Q: The target is the penicillinase repressor from Idiomarinaceae: MKLGELETLILKLIWESGGGSVKDVYNRVKPLRALTQNTVQSTLERLYRKGLLTRKKQGHAFIYASKLTKEQLTAQLLTQLMAEFDSDPSMTIAAFVEQNQAISDEKMQQLRQLVNALKAQESGDA

The starting antibody Fv is: VH: QVQLVQSGAEVKKPGASVKVSCKGSGYTFIDYMMHWVRQAPGQRLEWIGEIYFAISNIKYNQKFKGRVTLTVDISASTAYMELSSLRSEDTAVYYCARDDDDDDFYGAMDIWGQGTLVTVSS VL: DVVMTQSPLSLPVTPGEPASISCRSSQSFQYSGGGSYLNWYLQKPGQSPQLLIYGVSNRFSGVPDRFSGSGSGTDFTLKISRVEAEDVGVYYCMQLDGDTWTFGQGTKVEIK

Co-folded model of the target and the binder:
Amino acid sequence: MKLGELETLILKLIWESGGGSVKDVYNRVKPLRALTQNTVQSTLERLYRKGLLTRKKQGHAFIYASKLTKEQLTAQLLTQLMAEFDSDPSMTIAAFVEQNQAISDEKMQQLRQLVNALKAQESGDA
Amino acid sequence: QVQLVQSGAEVKKPGASVKVSCKGSGYTFIDYMMHWVRQAPGQRLEWIGEIYFAISNIKYNQKFKGRVTLTVDISASTAYMELSSLRSEDTAVYYCARDDDDDDFYGAMDIWGQGTLVTVSS
Amino acid sequence: DVVMTQSPLSLPVTPGEPASISCRSSQSFQYSGGGSYLNWYLQKPGQSPQLLIYGVSNRFSGVPDRFSGSGSGTDFTLKISRVEAEDVGVYYCMQLDGDTWTFGQGTKVEIK
């Protein structure tokens, strides 16, 4: 999956502030980037069409919000990579843990829970 | 270089289904949204739907009322459009088209397949 | 449902002369940011469509500067400042209507 530099910036801003209208997002981006409201509008629509945002019409404007948390998006990207390489989820997670020495015991428990949920899903889908 | 190559022409009877394939090459297939568009003989272009492969997010033109299904085989870099319950009015050239996934604008279909003629006749 | 209407439907031109194609929408889909998702495509004889203009007025990479787009609200225009023989074909406008892309009927440009 590829997100452009502006798509990534806008997603991060929406995660931080809970979303809003094109004008709301433009006001948050404007101090960071030289661009137009029309560019922000197009980027928000593209994120919506990719399935990363939801939108609701309020009056004659759309209100955009994140569909996925950062962690949910990260999990989808990891799932895509594992499928692309035909990787075993357990071995992939084990390699990740081995390479990331900063993982606390609490984070390790969370990772174990994620692995167990993924295994149950694969068995149930088979 | 960058291209979309579609499956060959098909002749179908009313009530059958057709599945058109679209293989991408020369770019990272999963990174781009794909549109499907058709053109009946002498008629305007008609948008069928879109799929963003990385998230499996799909939007359909409601005109097709659940007769169309968009799928993908990411490992084969191949998208599919299946149209069921075919009618004579479904006789058309079917195109796949890549959305240029630049930051500036959604809906810029920059690369098109060569088209697949589907003929529905009794 | 949105109807996109192009005018004229047939446009014979002399090479070197300007051409102008109108695209009118039955409803405005101009968004609060001021933009419209309106694109122009050219379908040359026997070929797949090719993108010319996106977002009303932005020329796609490699499209000659003799092509320009303009408009807002419900009325949009594609202009060719000096028509060349390679410009023959059918020109389509296309607009996003909330969730659905809708094409105009096409304008056939041909040499007199």
């Amino acid at each position: 999956m590829k997100l452009g530099e502006l798509e990534t910036l806008i997603l991060k801003l929406i995660w931080e502030s809970g979303g809003g209208s094109v004008k709301d997002v433009y006001n948050r981006v404007k101090p960071l980037r030289a661009l137009t409201q029309n560019t922000v509008q197009s980027t928000l629509e593209r994120l919506y069409r990719k399935g990363l945002l939801t939108r609701k019409k309020q009056g004659h404007a759309f209100i955009y919000a994140s569909k996925l948390t950062k962690e949910q998006l990260t999990a989808q990207l990891l799932t895509q990579l594992m499928a692309e390489f035909d990787s075993d989820p357990s071995m992939t997670i084990a390699a990740f843990v081995e390479q990331n020495q900063a993982i606390s015991d609490e984070k390790m428990q969370q990772l174990r829970q994620l692995v167990n949920a993924l295994k149950a899903q694969e068995s149930g889908d088979a | 270089q960058v291209q979309l190559v579609q499956s060959g022409a098909e002749v179908k009877k009313p009530g059958a289904s057709v599945k058109v394939s679209c293989k991408g090459s020369g770019y990272t297939f999963i990174d781009y949204m794909m549109h499907w568009v058709r053109q009946a003989p002498g008629q305007r272009l008609e948008w069928i739907g879109e799929i963003y492969f990385a998230i499996s997010n799909i939007k359909y033109n409601q005109k097709f009322k659940g007769r169309v299904t968009l799928t993908v085989d990411i490992s084969a870099s191949t998208a599919y459009m299946e149209l069921s319950s075919l009618r004579s009015e479904d006789t058309a050239v079917y195109y796949c088209a890549r959305d240029d996934d630049d930051d500036d604008f959604y809906g810029a279909m920059d690369i098109w397949g060569q088209g697949t003629l589907v003929t529905v006749s009794s | 449902d949105v109807v996109m209407t192009q005018s004229p439907l047939s446009l014979p031109v002399t090479p070197g002369e300007p051409a102008s194609i109108s695209c009118r929408s039955s409803q405005s889909f101009q968004y609060s940011g001021g933009g419209s998702y309106l694109n122009w495509y050219l379908q040359k004889p026997g070929q797949s469509p090719q993108l010319l203009i996106y977002g009303v007025s932005n020329r796609f990479s490699g499209v000659p500067d003799r092509f320009s787009g303009s408009g807002s609200g419900t009325d949009f225009t594609l202009k060719i400042s000096r028509v060349e023989a390679e410009d023959v074909g059918v020109y389509y406008c296309m607009q996003l209507d909330g969730d659905t892309w809708t094409f105009g009927q096409g304008t056939k440009v041909e040499i007199k």

A: All structures here are modelled, and every statement about binding is a prediction drawn from them, not a measurement.

Q: With each chain numbered sequentially, H: and L: marking heavy and light, and target residues unprefixed, does H:E50Q with H:A54N lose or gain affinity?

A: It loses a great deal of predicted affinity. In the starting design, H:Glu50 forms a salt bridge with Arg49 and H:Ala54 rests against Met1. The variant has no reliable pose. Removing the charge that pairs with Arg49 is a plausible cause, but either replacement could be responsible.

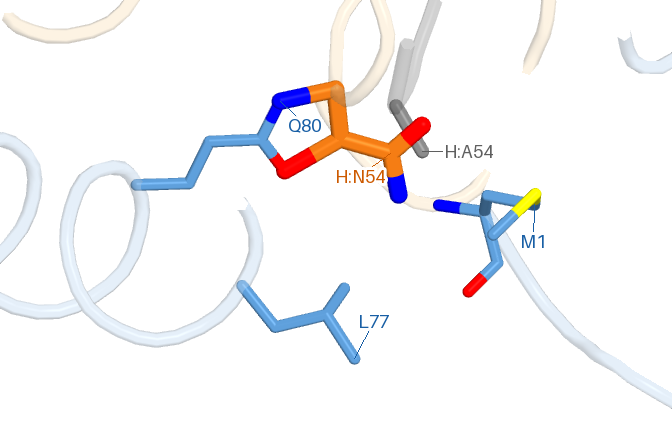
H:A54N is shown near Met1, Leu77 and Gln80, with the old side chain gray, the new one orange and target residues blue. Each close-up shows one of several predicted models, with close polar atoms joined by dashes; the discussion ignores those that don't recur across predictions.

Q: Would H:D104H with L:D99I be a step backward?

A: Yes, predicted binding worsens sharply. H:Asp104 hydrogen-bonds to Ser42 through its backbone, while L:Asp99 hydrogen-bonds to Tyr48 and pairs with Arg49 and Arg55. The new contacts are uncertain, but an isoleucine side chain offers neither charge nor hydrogen bonding, which may explain the loss.

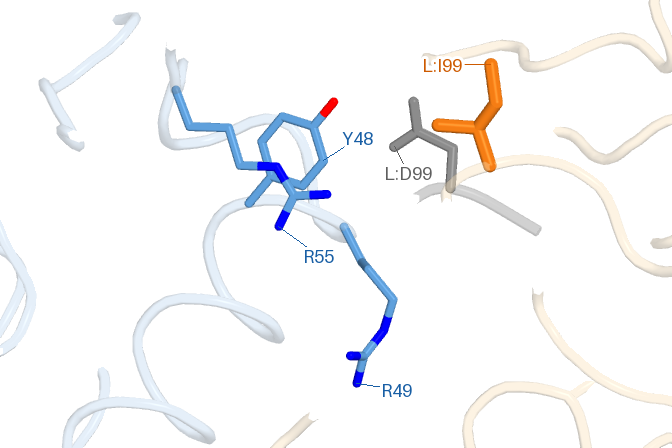
L:D99I is shown with Tyr48, Arg49 and Arg55.

Q: Might H:M33E with H:E50Q bind more poorly?

A: Yes, much poorer binding is expected. H:Met33 lies against Arg49 and Lys50, beside the H:Glu50 salt bridge. This design cannot be placed with confidence, but the result suggests that an acid at H:33 cannot make up for losing both that packing and the neighbouring charge.

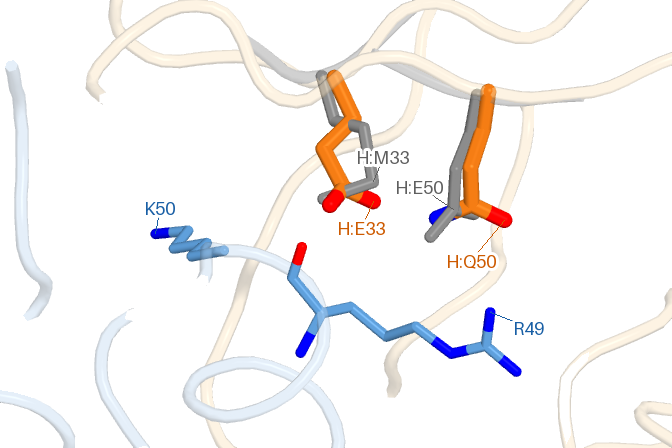
H:M33E and H:E50Q are overlaid on the incumbent's pose beside Arg49 and Lys50.

Q: Does L:G98S with L:D99K lose or gain affinity against the incumbent?

A: It is predicted to lose heavily. The L:Gly98 backbone hydrogen-bonds to Arg55, and L:Asp99 sits between Arg49 and Arg55. No dependable pose emerges, though a lysine there would presumably turn attraction into repulsion. The serine's share is unknown.

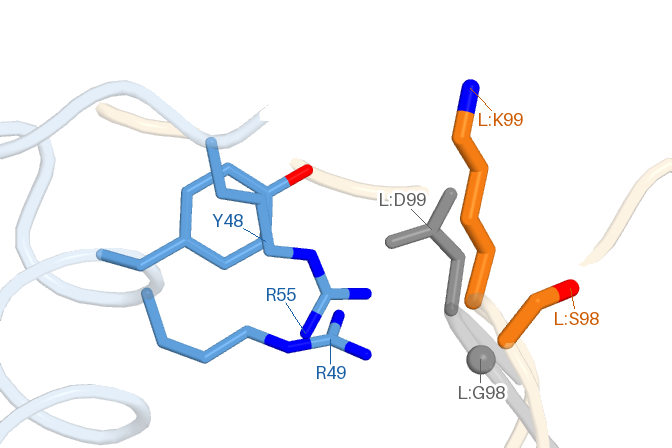
L:G98S and L:D99K are overlaid on the incumbent's pose with Tyr48, Arg49 and Arg55.

Q: Would H:A54G with L:S32L set the binder back?

A: Yes, modelled binding is far worse. H:Ala54 contacts Met1, while L:Ser32 only grazes Val22 and Gln41. Glycine removes a methyl group and leucine may crowd the interface edge, but without a trustworthy pose both explanations are conjecture.

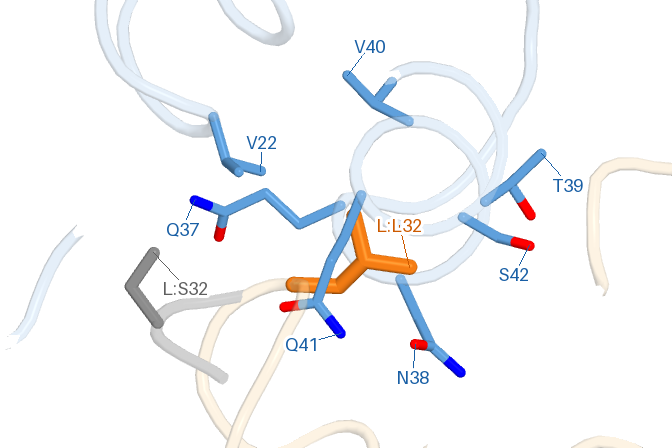
L:S32L is overlaid on the incumbent's pose near Val22, Asn38, Gln41 and Ser42.

Q: Should H:D99E with L:G35V be expected to bind more poorly?

A: No, it is predicted to bind better, and it becomes the incumbent. H:Asp99 has no stable target contact, whereas the longer H:Glu99 reaches Arg49 to form a salt bridge. L:Val35 packs against Asn38 and Gln41, which glycine hardly reaches. Together these gains appear to outweigh lost contacts from H:Met33 to Lys50, H:Asp104 to Ser42 and H:Tyr106 to Arg46.

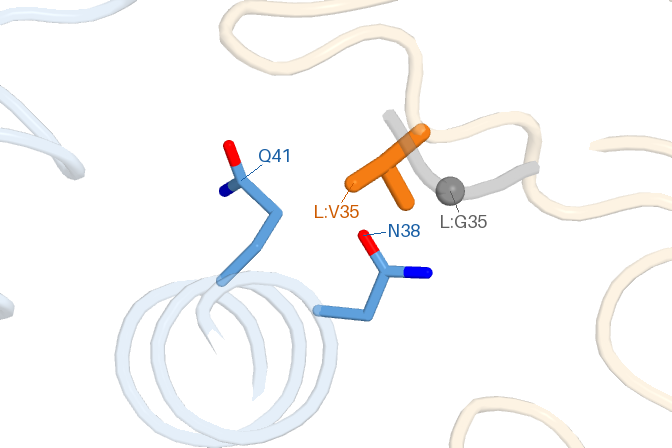
L:G35V is shown with Asn38 and Gln41.

Q: Does affinity fall or rise with H:N57Y and L:L96I?

A: Predicted affinity falls steeply. H:Asn57 hydrogen-bonds to the Arg49 backbone and fits against Lys50 and Gly51, while L:Leu96 only brushes Glu45. The variant's placement is uncertain. Tyrosine may be too large for the asparagine's niche, although isoleucine's different branching could also matter.

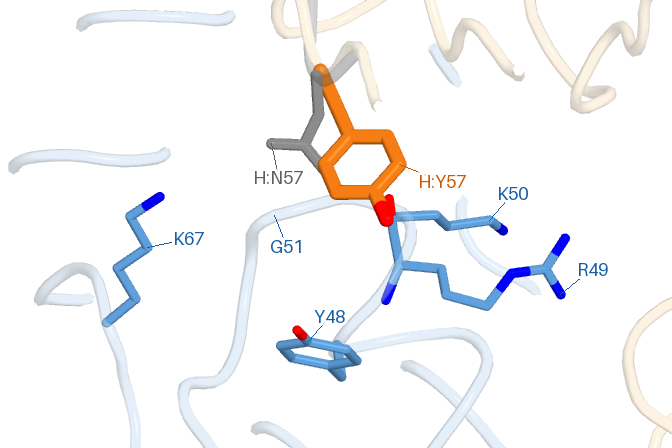
H:N57Y is overlaid on the incumbent's pose near Arg49, Lys50 and Gly51.

Q: Would H:D103E with L:W101F be a step backward?

A: No, it is a predicted step forward, and both replacements are kept. H:Glu103 contacts Leu6 and pairs with Arg33, just as the aspartate does. L:Phe101 settles against Arg49, which tryptophan scarcely touches, so the smaller ring may fit better. H:Met33 regains Lys50, H:Tyr106 regains Arg46 and H:Ile74 meets Gln80, while H:Ile55 leaves Met1 and L:Gly98 loses its bond to Arg55. Neither replacement can be credited alone.

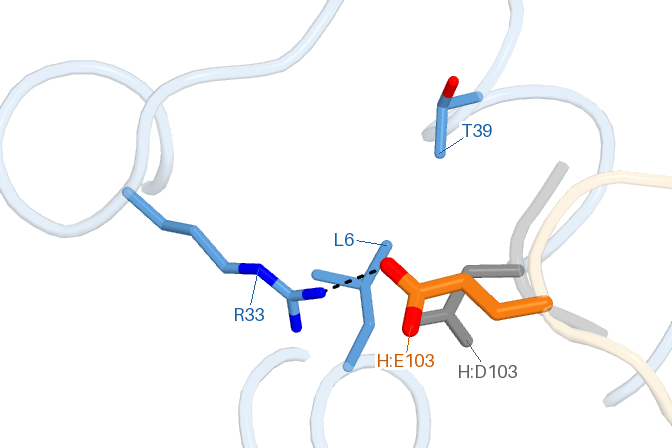
H:D103E is shown with Leu6, Arg33 and Thr39.

Q: Might H:A54T alone bind more poorly?

A: Yes, poorer binding is expected. Threonine keeps alanine's contact with Met1 and adds packing and a backbone hydrogen bond with Gln80. However, H:Ile55 loses Gly51, H:Ile74 loses Gln80 and H:Glu103 loses Leu6. The branched side chain may shift the fit, costing more elsewhere than it gains locally.

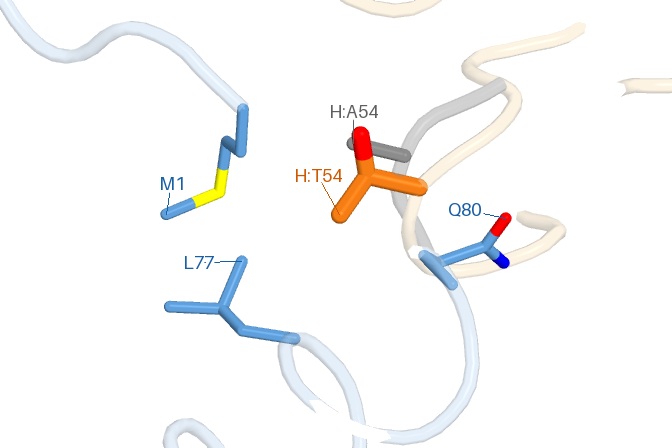
H:A54T is shown with Met1, Leu77 and Gln80.

Q: Does H:I55N with L:G98D lose or gain affinity?

A: It loses predicted affinity. H:Ile55, in CDR-H2, lies against Gly51, Leu52 and Gln76; asparagine instead touches Met1 and hydrogen-bonds to the Lys50 backbone. L:Asp98 trades glycine's faint contacts for a salt bridge with Lys57. These new bonds apparently fail to repay the lost isoleucine packing and other losses, including the bond from L:Tyr31 to Glu45.

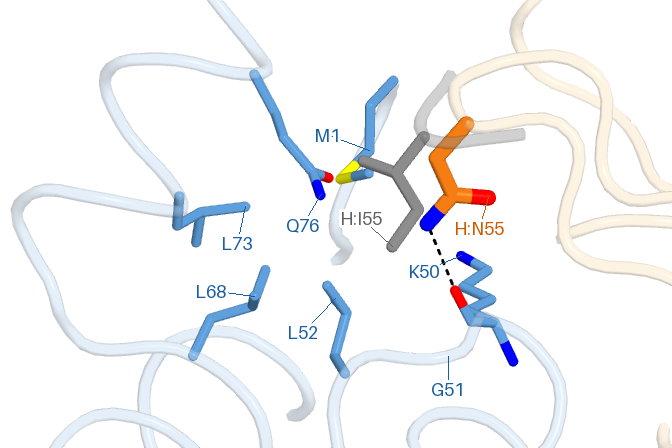
H:I55N is shown with Met1, Lys50, Gly51, Leu52 and Gln76.

Q: Would H:D31G with L:Y37R be a setback?

A: Yes, computed binding worsens greatly. H:Asp31 hydrogen-bonds to the Lys2 backbone, whereas glycine barely reaches that residue. L:Tyr37 packs against and hydrogen-bonds to Ser42; arginine swaps this for a salt bridge with Glu45. Meanwhile L:Tyr31 loses its bond to Glu45, H:Phe105 its bond to Arg46 and H:Glu103 its contact with Leu6. The new charge pair seems a poor exchange for that network.

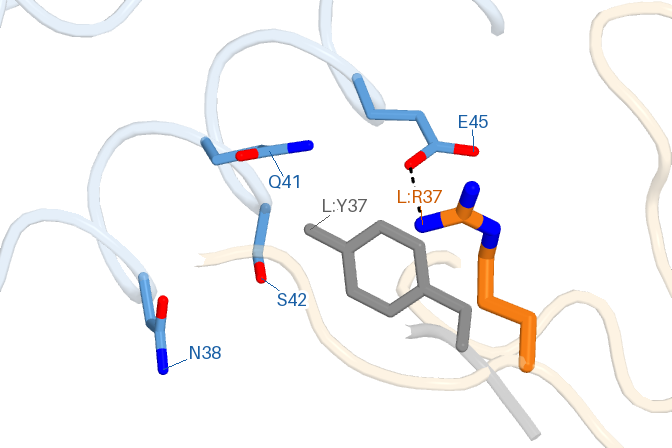
L:Y37R is shown with Asn38, Gln41, Ser42 and Glu45.

Q: Might L:F29V be expected to weaken binding?

A: No, better binding is expected, and this design becomes the incumbent. Neither phenylalanine nor valine at this CDR-L1 position touches the target steadily, and elsewhere H:Ile74 loses Gln80. The contacts do not explain the gain.

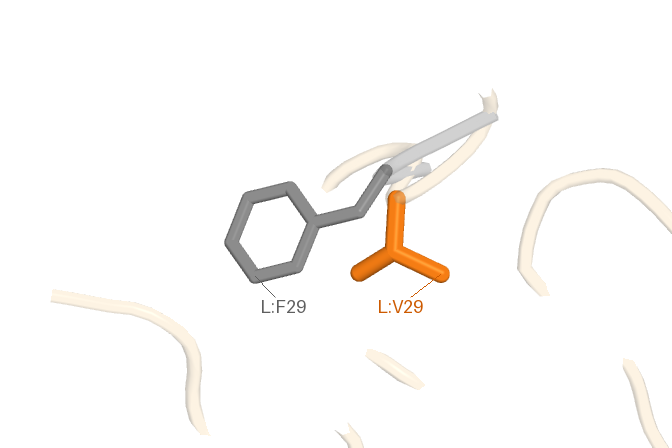
L:F29V is shown with no target residue close enough to draw.

Q: Does H:D101N with L:G98K lose or gain affinity against the incumbent?

A: It is predicted to lose affinity. H:Asp101 forms salt bridges with Arg46 and Lys50 despite sitting near Glu7; asparagine merely skims Arg46. L:Lys98 puts a positive charge near Lys57, where glycine has none. H:Asp100 also loses its bond to Arg46, and L:Tyr31 and L:Asp97 theirs to Arg55. Both replacements plausibly match this basic surface less well.

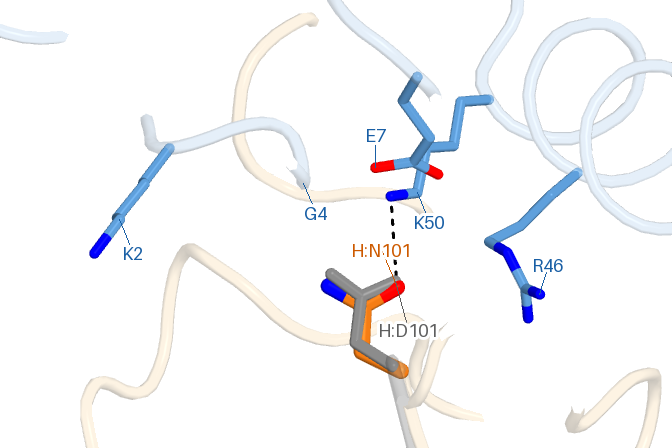
H:D101N is shown with Glu7, Arg46 and Lys50.

Q: Would L:Y31K with L:D97E be a step backward?

A: Yes, a large one in predicted binding. L:Tyr31 lies against Gln41, Glu45 and Phe62 and hydrogen-bonds to Glu45 and Arg55; lysine retains only Gln41. L:Asp97 bonds to Arg55 through its backbone, whereas glutamate makes no lasting contact. Bonds elsewhere to Arg33, Arg46 and the Ser42 backbone also disappear. Losing the tyrosine's ring and hydroxyl probably matters, though its effect is not isolated.

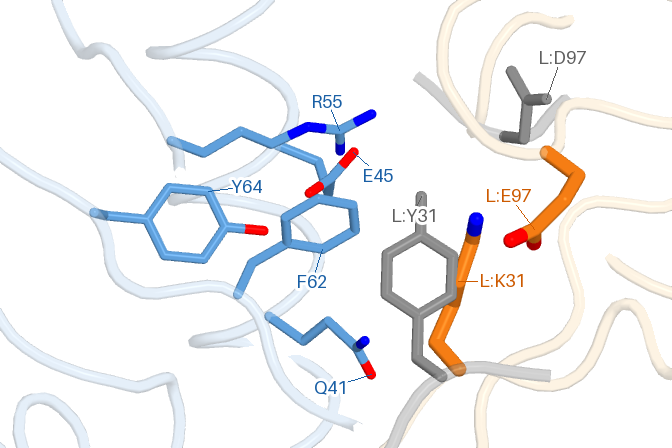
L:Y31K and L:D97E are shown with Gln41, Glu45, Arg55 and Phe62.

Q: Which design ranks best overall?

A: The one carrying H:D99E, H:D103E, L:F29V, L:G35V and L:W101F. It is predicted to bind far better than the start, with a confidently modelled interface.

Its sequence is: VH: QVQLVQSGAEVKKPGASVKVSCKGSGYTFIDYMMHWVRQAPGQRLEWIGEIYFAISNIKYNQKFKGRVTLTVDISASTAYMELSSLRSEDTAVYYCAREDDDEDFYGAMDIWGQGTLVTVSS VL: DVVMTQSPLSLPVTPGEPASISCRSSQSVQYSGGVSYLNWYLQKPGQSPQLLIYGVSNRFSGVPDRFSGSGSGTDFTLKISRVEAEDVGVYYCMQLDGDTFTFGQGTKVEIK

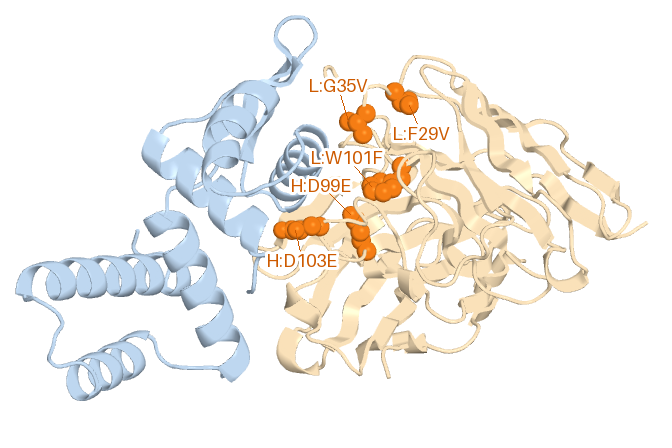
The final complex is shown with the target pale blue, the binder pale orange and side chains that differ from the start as orange spheres.

Q: What does this target want from a binder?

A: The predictions favor acids that reach its basic residues: H:Glu50 and H:Glu99 for Arg49, H:Asp101 for Arg46 and Lys50, H:Glu103 for Arg33, and L:Asp99 for Arg55. Around Arg49 they favor nonpolar and aromatic packing from H:Met33, H:Tyr106, L:Leu96 and L:Phe101. L:Tyr31 and L:Tyr37 supply both packing and hydrogen bonds along the helix from Gln41 to Glu45, with compact L:Val35 alongside. In CDR-H2, the favored set is small H:Ala54, hydrophobic H:Ile55 and hydrogen-bonding H:Asn57, while away from the target valine outranks phenylalanine at L:29.

They disfavor designs that neutralize those acids, put lysine at L:98 or L:99, replace H:Ala54, or trade the tyrosines for charged residues. Only H:A54T and L:F29V appear on their own, so the other preferences are inferred from contacts and paired replacements.